# Shaping a nanobody against UPF0235 protein A3I40_04020

The target is UPF0235 protein A3I40_04020, from the Parcubacteria group.

Target sequence: MKISVKVRTGAREEGVEEIDDNSFLVRVKAEPIDDKANKALLRVLARYFQVTPSVIKIIHGRSSKHKLIDVPLDNGQL

Starting nanobody, numbered sequentially along the chain: QVQLVESGGGLVQAEGSLRLSCLVSGDVKYVISTGWYRQAPGKQREFVARIPNYGPTEYADSVRGRFTISKDNSKKTLYLQMGSLQPEDTAVYYCRLDSSGPYWGQGTQVTVSS

Modelled complex:
Amino acid sequence: MKISVKVRTGAREEGVEEIDDNSFLVRVKAEPIDDKANKALLRVLARYFQVTPSVIKIIHGRSSKHKLIDVPLDNGQL
Amino acid sequence: QVQLVESGGGLVQAEGSLRLSCLVSGDVKYVISTGWYRQAPGKQREFVARIPNYGPTEYADSVRGRFTISKDNSKKTLYLQMGSLQPEDTAVYYCRLDSSGPYWGQGTQVTVSS
């Protein structure tokens, strides 16, 4: 499943909010635009989707607050 | 939008068996997990079993070895096969689906007589 993610860094609280179909706002405490922010992003998304961080892939926008991400969930299946 | 409808509850004697079904209807964009919970009168709702989309099937210790959760994606149906039923299994059984938020069914009554 491919999702669009907007990342807010330096947040007080970490979390995931769905803002539209397959579009998410993710808040992380980590500082912006480095490996720490991307690692925090993957950890927060993994907790939300109940997967391990290693199976979530940043497809596009690795250095951008707007990212395309692949999550290994099957569309339309239980 | 998304609706869960349980069926298959009823009255059964101790040591008996029962199969619950949960039909999922509506547009489900993604599924994080599906499962069963139960609530006996005067008690808090408790976890029974779940199938996460990623990872192994999970059971409460009180039902492990007696209950089996399964699913049929072609029928959009979740199942709970209950065996070796005891009076303490008497409860309303709820289907749950986790997606953008939790979805709950209305529940089906299971009554186990001694």

Every structure and outcome here is a computed prediction, and none has been measured.

## Where CDR1 and CDR2 meet the target

The first variant changes the nanobody's threonine 34 to alanine and threonine 57 to aspartate, and the modelled interface deteriorates. Position 34, in CDR1, only grazes the target's Leu78 with either side chain, while position 57, in CDR2, makes no lasting contact. The losses appear in the nanobody's framework, where Lys71 and Asn73 give up hydrogen bonds to the target's C-terminal tail. Neither mutation can be blamed alone, and the starting design remains the running best.

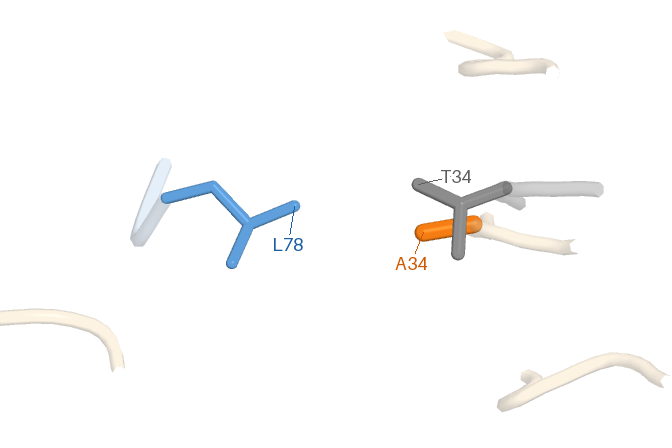
Threonine 34 to alanine beside Leu78, with the old side chain in gray, the new one in orange and the target in blue. Each close-up shows one of several predicted models, with close polar atoms joined by dashes; only those that persist from model to model count as bonds in the text.

With isoleucine 32 changed to histidine, the modelled interface deteriorates sharply. Ile32, in CDR1, rests against the target's Tyr48, Phe49 and Gln50 at the end of a helix, whereas the histidine variant cannot be placed reliably. A branched hydrocarbon probably suits this largely aromatic patch better than a polar ring does, and Ile32 stays.

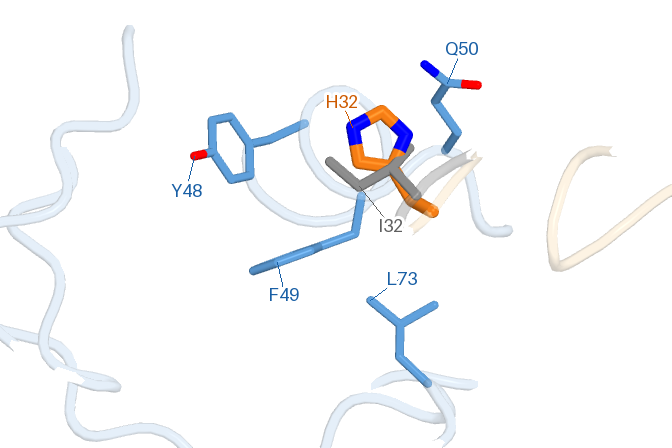
Isoleucine 32 to histidine, overlaid on the earlier pose, with the target's Tyr48, Phe49, Gln50 and Leu73.

Mutating asparagine 53 to proline improves the modelled interface. Asn53, in CDR2, lies against the target's Leu73. Pro53 instead meets the target's Gln50 and Val51, and the backbone here hydrogen-bonds with that of Asp74 and Asn75. The nanobody's Ser33 also gains a hydrogen bond to the target's Gln50, although its Tyr30, Lys71 and Asn73 lose hydrogen bonds. Proline restricts backbone rotation, so it may hold the loop in a shape that matches the target's tail. This variant becomes the running best.

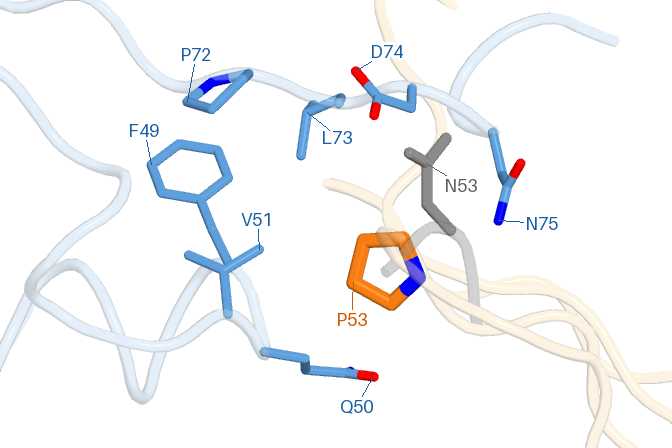
Asparagine 53 to proline, among the target's Gln50, Val51, Leu73, Asp74 and Asn75.

Next, threonine 34 to alanine is paired with proline 53 to asparagine, and the modelled interface deteriorates. Ala34 loses even the faint touch on the target's Leu78. Asn53 returns to the target's Leu73 without the backbone pairing, and its neighbours Ile51 and Pro52 let go of the target's Asn75. The contacts point toward CDR2, though this pair does not separate the two effects. Both mutations are dropped.

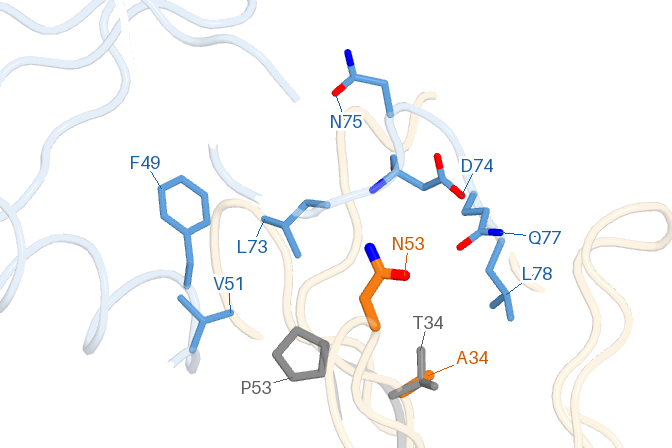
Proline 53 to asparagine and threonine 34 to alanine, with the target's Val51, Leu73, Asp74, Asn75 and Leu78.

Combining proline 53 to valine with serine 100 to tyrosine makes the modelled interface deteriorate severely. In the running best, Pro53 pairs with the target's tail, while Ser100, in CDR3, just brushes the target's Glu18 and Tyr48. The variant has no dependable placement. Valine lacks proline's ring and tyrosine needs much more room than serine, so either could be responsible. Neither is kept.

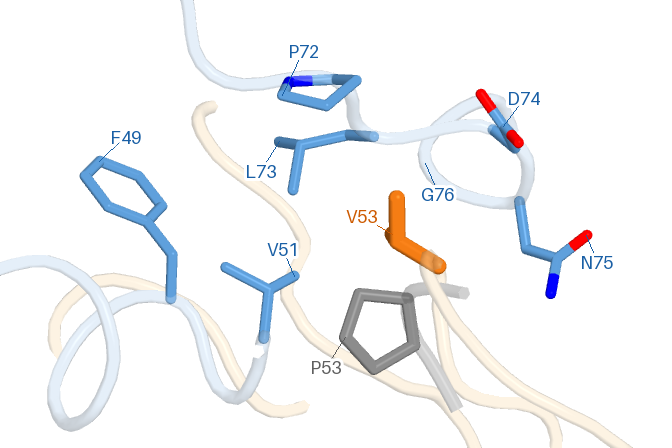
Proline 53 to valine, overlaid on the earlier pose, near the target's Val51, Asp74 and Asn75.

The modelled interface improves when arginine 50 to lysine comes together with tyrosine 54 to threonine, both in CDR2. Arg50 hydrogen-bonds to the target's Gln50, which Lys50 hardly reaches in this model. Thr54 leans on the target's Asp74, as Tyr54 does. Smaller side chains may fit more easily here, but the contacts do not explain the gain or show which mutation supplies it. Both join Pro53 in the running best.

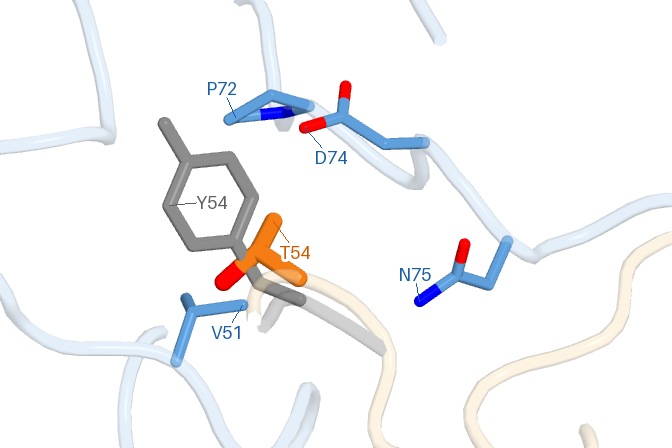
Tyrosine 54 to threonine, with the target's Val51, Pro72, Asp74 and Asn75.

## Along the target's tail and around Gln50

Proline 52 to lysine, together with serine 99 to leucine, causes the modelled interface to deteriorate sharply. The backbone of the nanobody's Pro52 hydrogen-bonds to the target's Asn75, and Ser99, in CDR3, skims the target's Tyr48. After the mutations, the prediction settles on no trustworthy arrangement. Losing the proline might loosen CDR2, but the larger leucine could also interfere. The running best is unchanged.

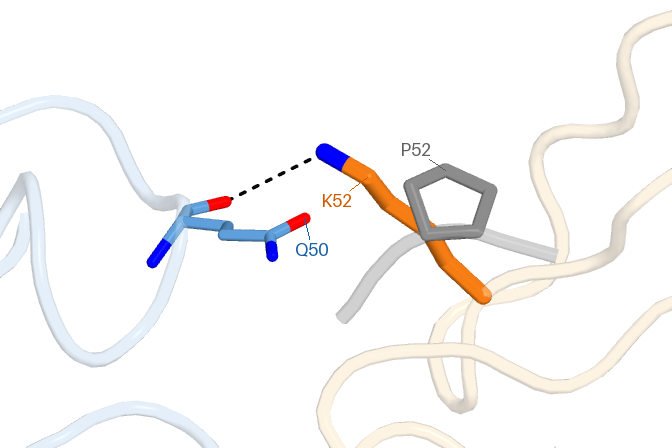
Proline 52 to lysine, shown with the target's Gln50.

Changing valine 31 to histidine makes the modelled interface deteriorate. Val31, in CDR1, sits against the target's Gly76 and shares a backbone hydrogen bond with it. His31 touches Gly76 and Gln77 but lacks that bond. New hydrogen bonds from the nanobody's Lys71 and Asn73 to the tail apparently do not compensate. A compact side chain may let the two backbones approach more closely, and Val31 is retained.

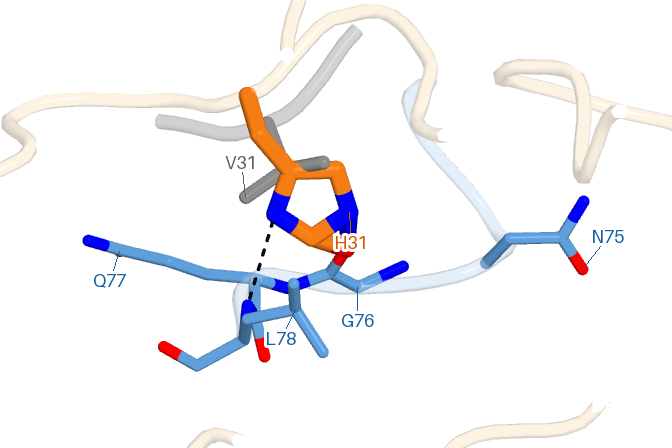
Valine 31 to histidine, beside the target's Asn75, Gly76, Gln77 and Leu78.

With isoleucine 51 to leucine and threonine 54 to proline, the modelled interface deteriorates greatly. Leu51 loses the contact Ile51 makes with the target's Asn75, and position 54 moves from the target's Asp74 to Val51 and Pro72. Between them, the nanobody's Pro52 and Pro53 lose backbone hydrogen bonds to Asn75 and Asp74, respectively. The pair seems to pull CDR2 out of line with the tail, a reminder that rigidity helps only if it fixes a useful shape. Both mutations are discarded.

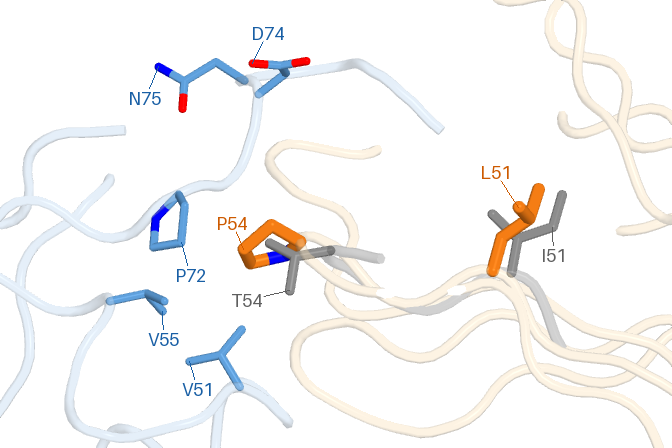
Threonine 54 to proline and isoleucine 51 to leucine, with the target's Val51, Val55, Pro72, Asp74 and Asn75.

Another variant carries serine 33 to glutamate and threonine 34 to histidine, and its modelled interface deteriorates severely. Ser33 normally hydrogen-bonds to the target's Gln50, and Thr34 lies at the edge of the target's Leu78. With both small CDR1 residues enlarged, no reliable complex emerges. Crowding or the added charge could be the cause, and the running best stands.

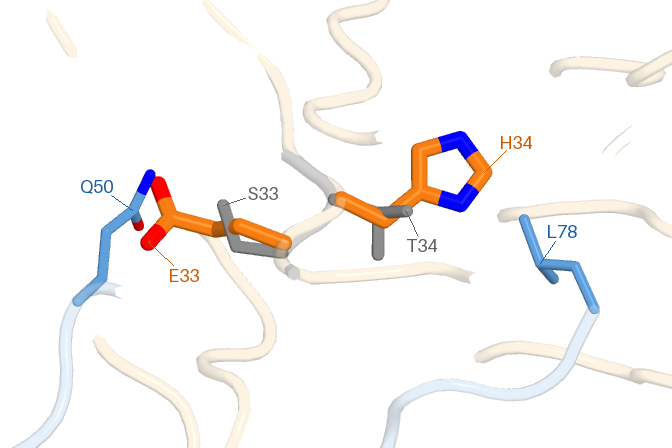
Serine 33 to glutamate and threonine 34 to histidine, overlaid on the earlier pose, with the target's Gln50 and Leu78.

Mutating aspartate 98 to tyrosine in CDR3 makes the modelled interface deteriorate. Asp98 hydrogen-bonds to the target's Gln50, whereas Tyr98 merely rests against it. The nanobody's Ser33 loses its own bond to Gln50, and Ile32 and Ile51 lose some packing, although Lys29 and Tyr30 gain contacts. The glutamine's amide appears better served by small polar partners than by an aromatic ring, so Asp98 stays.

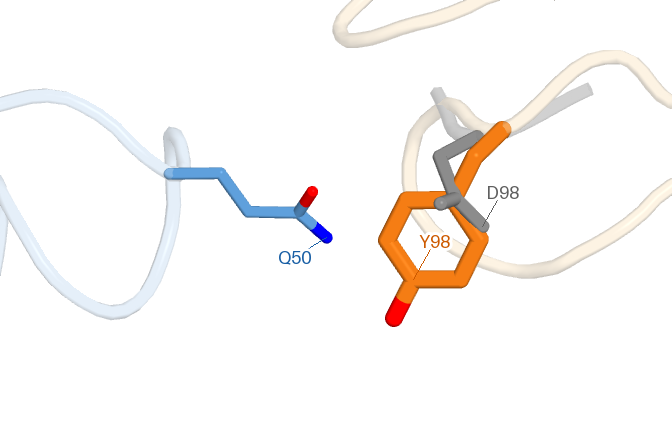
Aspartate 98 to tyrosine, next to the target's Gln50.

After valine 31 is changed to tyrosine, the modelled interface deteriorates steeply. Tyr31 spreads across the target's Gly76, Gln77 and Leu78, but the backbone hydrogen bond to Gly76 disappears, just as it does with histidine. Both rings touch more of the tail and both fare worse, which suggests that a close backbone fit matters more here than side-chain reach. The running best keeps its valine.

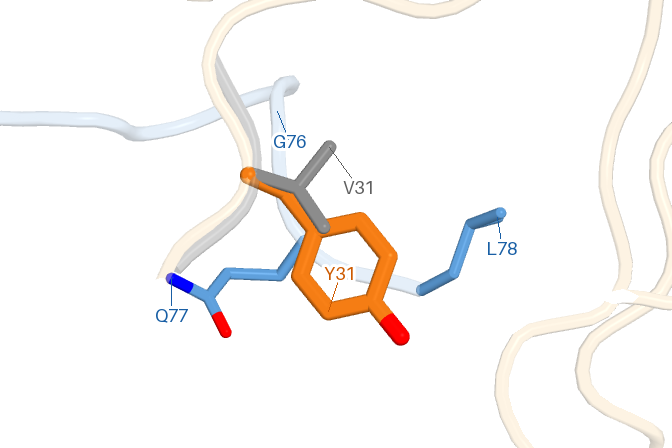
Valine 31 to tyrosine, with the target's Gly76, Gln77 and Leu78.

## The aromatic patch and the neighbouring tail

Isoleucine 32 to aspartate makes the modelled interface deteriorate sharply. Where Ile32 nestles against the target's Tyr48, Phe49 and Gln50, the aspartate variant yields no credible docking. Burying a carboxylate against aromatic rings would strip away its water and offer little in return. Together with the histidine result, this suggests that the position needs a nonpolar side chain. Ile32 remains.

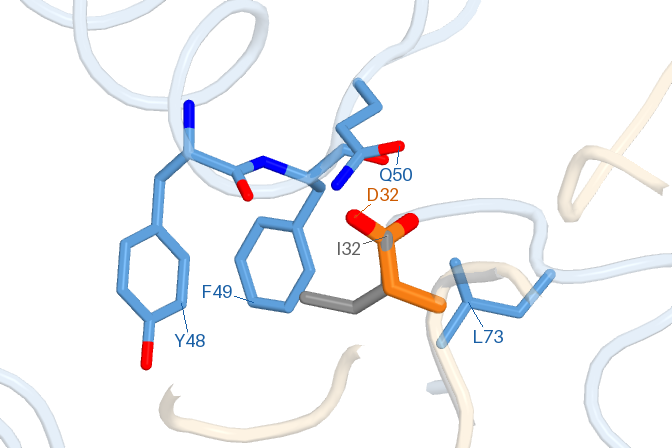
Isoleucine 32 to aspartate, overlaid on the earlier pose, with the target's Tyr48, Phe49, Gln50 and Leu73.

With tyrosine 30 changed to phenylalanine, the modelled interface improves. Either CDR1 ring lies against the target's Met1, Phe24 and Phe49, but removing the hydroxyl costs a hydrogen bond to the target's Tyr48. Meanwhile, the nanobody's Lys71 and Asn73 gain hydrogen bonds to the tail's backbone, and Ser100 bonds to the target's Glu18. This greasy patch probably prefers a wholly nonpolar ring, which may also let the rest of the nanobody settle. Phe30 enters the running best.

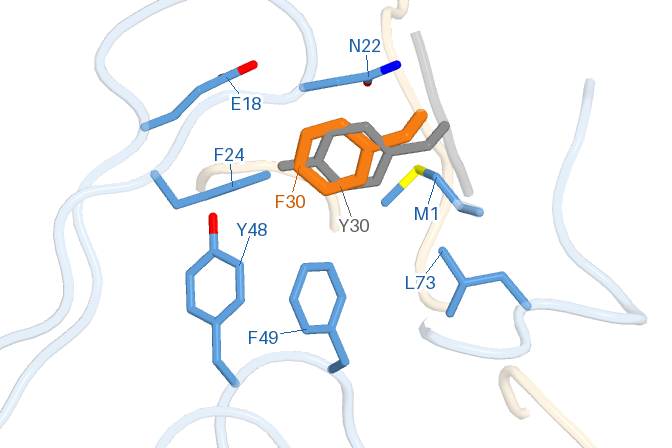
Tyrosine 30 to phenylalanine, among the target's Met1, Glu18, Phe24, Tyr48 and Phe49.

Pairing phenylalanine 30 to valine with proline 53 to glutamine makes the modelled interface deteriorate greatly. Val30 touches the target's Met1 and Leu73 but no longer reaches Phe24 or Phe49. Gln53 leaves the target's Gln50 and Val51 for the tail, hydrogen-bonding to the backbone of Asp74 and Gln77. These new bonds seem a poor trade for aromatic packing and backbone pairing, though each mutation's share is unknown. Neither is carried forward.

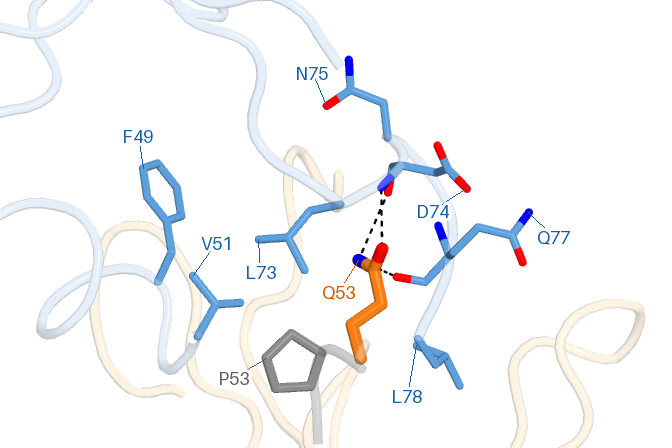
Proline 53 to glutamine, with the target's Val51, Leu73, Asp74, Gln77 and Leu78.

On its own, threonine 34 to glutamine causes the modelled interface to deteriorate severely. Both side chains only graze the target's Leu78, so the direct contact explains little. However, the nanobody's Lys71 and Asn73 lose their hydrogen bonds to the tail's backbone, and Leu78 now meets the nanobody's Val31 instead of Lys71. Thr34 may help indirectly to seat the tail against the framework, and it is kept.

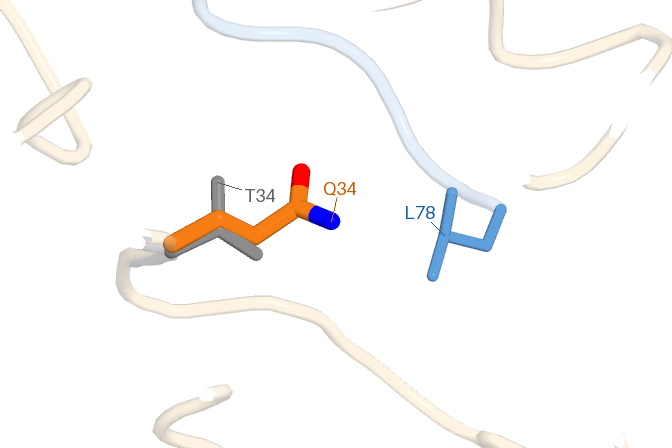
Threonine 34 to glutamine, beside the target's Leu78.

When proline 53 to asparagine is the only mutation, the modelled interface deteriorates sharply. Asn53 again lies on the target's Leu73, abandoning Gln50, Val51 and the backbone pairing with Asp74 and Asn75. The nanobody's Val31, Ser33 and Ile51 also lose contacts with the target's Gly76, Gln50 and Asn75, respectively. This isolated reversal supports the idea that proline organizes contacts well beyond its own, and Pro53 stays.

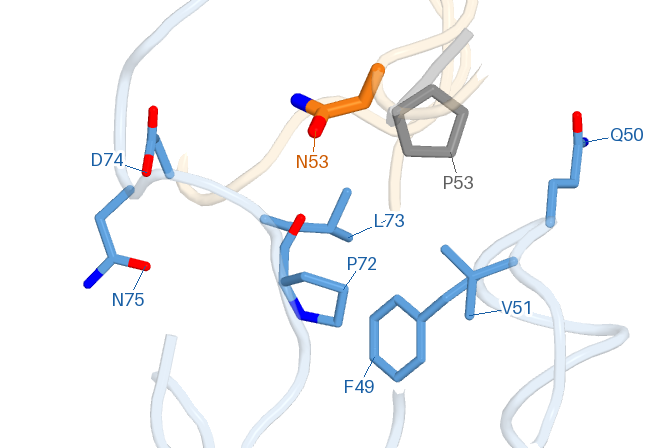
Proline 53 to asparagine, among the target's Gln50, Val51, Leu73, Asp74 and Asn75.

## The whole interface

The best design overall carries tyrosine 30 to phenylalanine, arginine 50 to lysine, asparagine 53 to proline and tyrosine 54 to threonine. Its modelled interface is greatly improved over the start and is predicted with confidence.

Final sequence: QVQLVESGGGLVQAEGSLRLSCLVSGDVKFVISTGWYRQAPGKQREFVAKIPPTGPTEYADSVRGRFTISKDNSKKTLYLQMGSLQPEDTAVYYCRLDSSGPYWGQGTQVTVSS

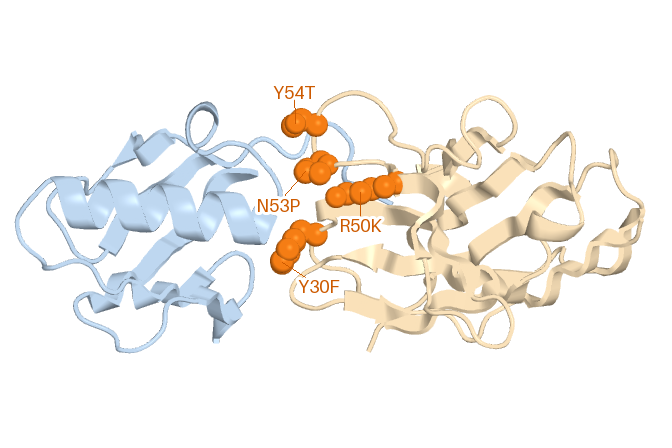
The final complex, with the target in pale blue, the nanobody in pale orange and the side chains that differ from the start as orange spheres.

Against the target's aromatic patch, the predictions favor a nonpolar CDR1, with phenylalanine at position 30 and isoleucine at 32. Beside them, the nanobody's positively charged Lys29 forms salt bridges with the target's Glu18 and Asp21, and a compact valine at 31 fits against Gly76.

Along the target's tail, they favor proline at nanobody position 53, with Ile51, Pro52 and Thr54 following the target's Asp74 and Asn75. The framework's Lys71, Asn73 and Lys76 donate hydrogen bonds to the tail's backbone. The target's Gln50 takes polar partners, which in the final model are Ser33, Lys50 and Asp98. Lys50 and Thr54 are supported only as a pair.

The predictions argue against polar or charged residues at nanobody position 32, bulky rings at 31 or 98, and replacing Pro53. They also favor leaving Thr34 in place, even though it scarcely meets the target.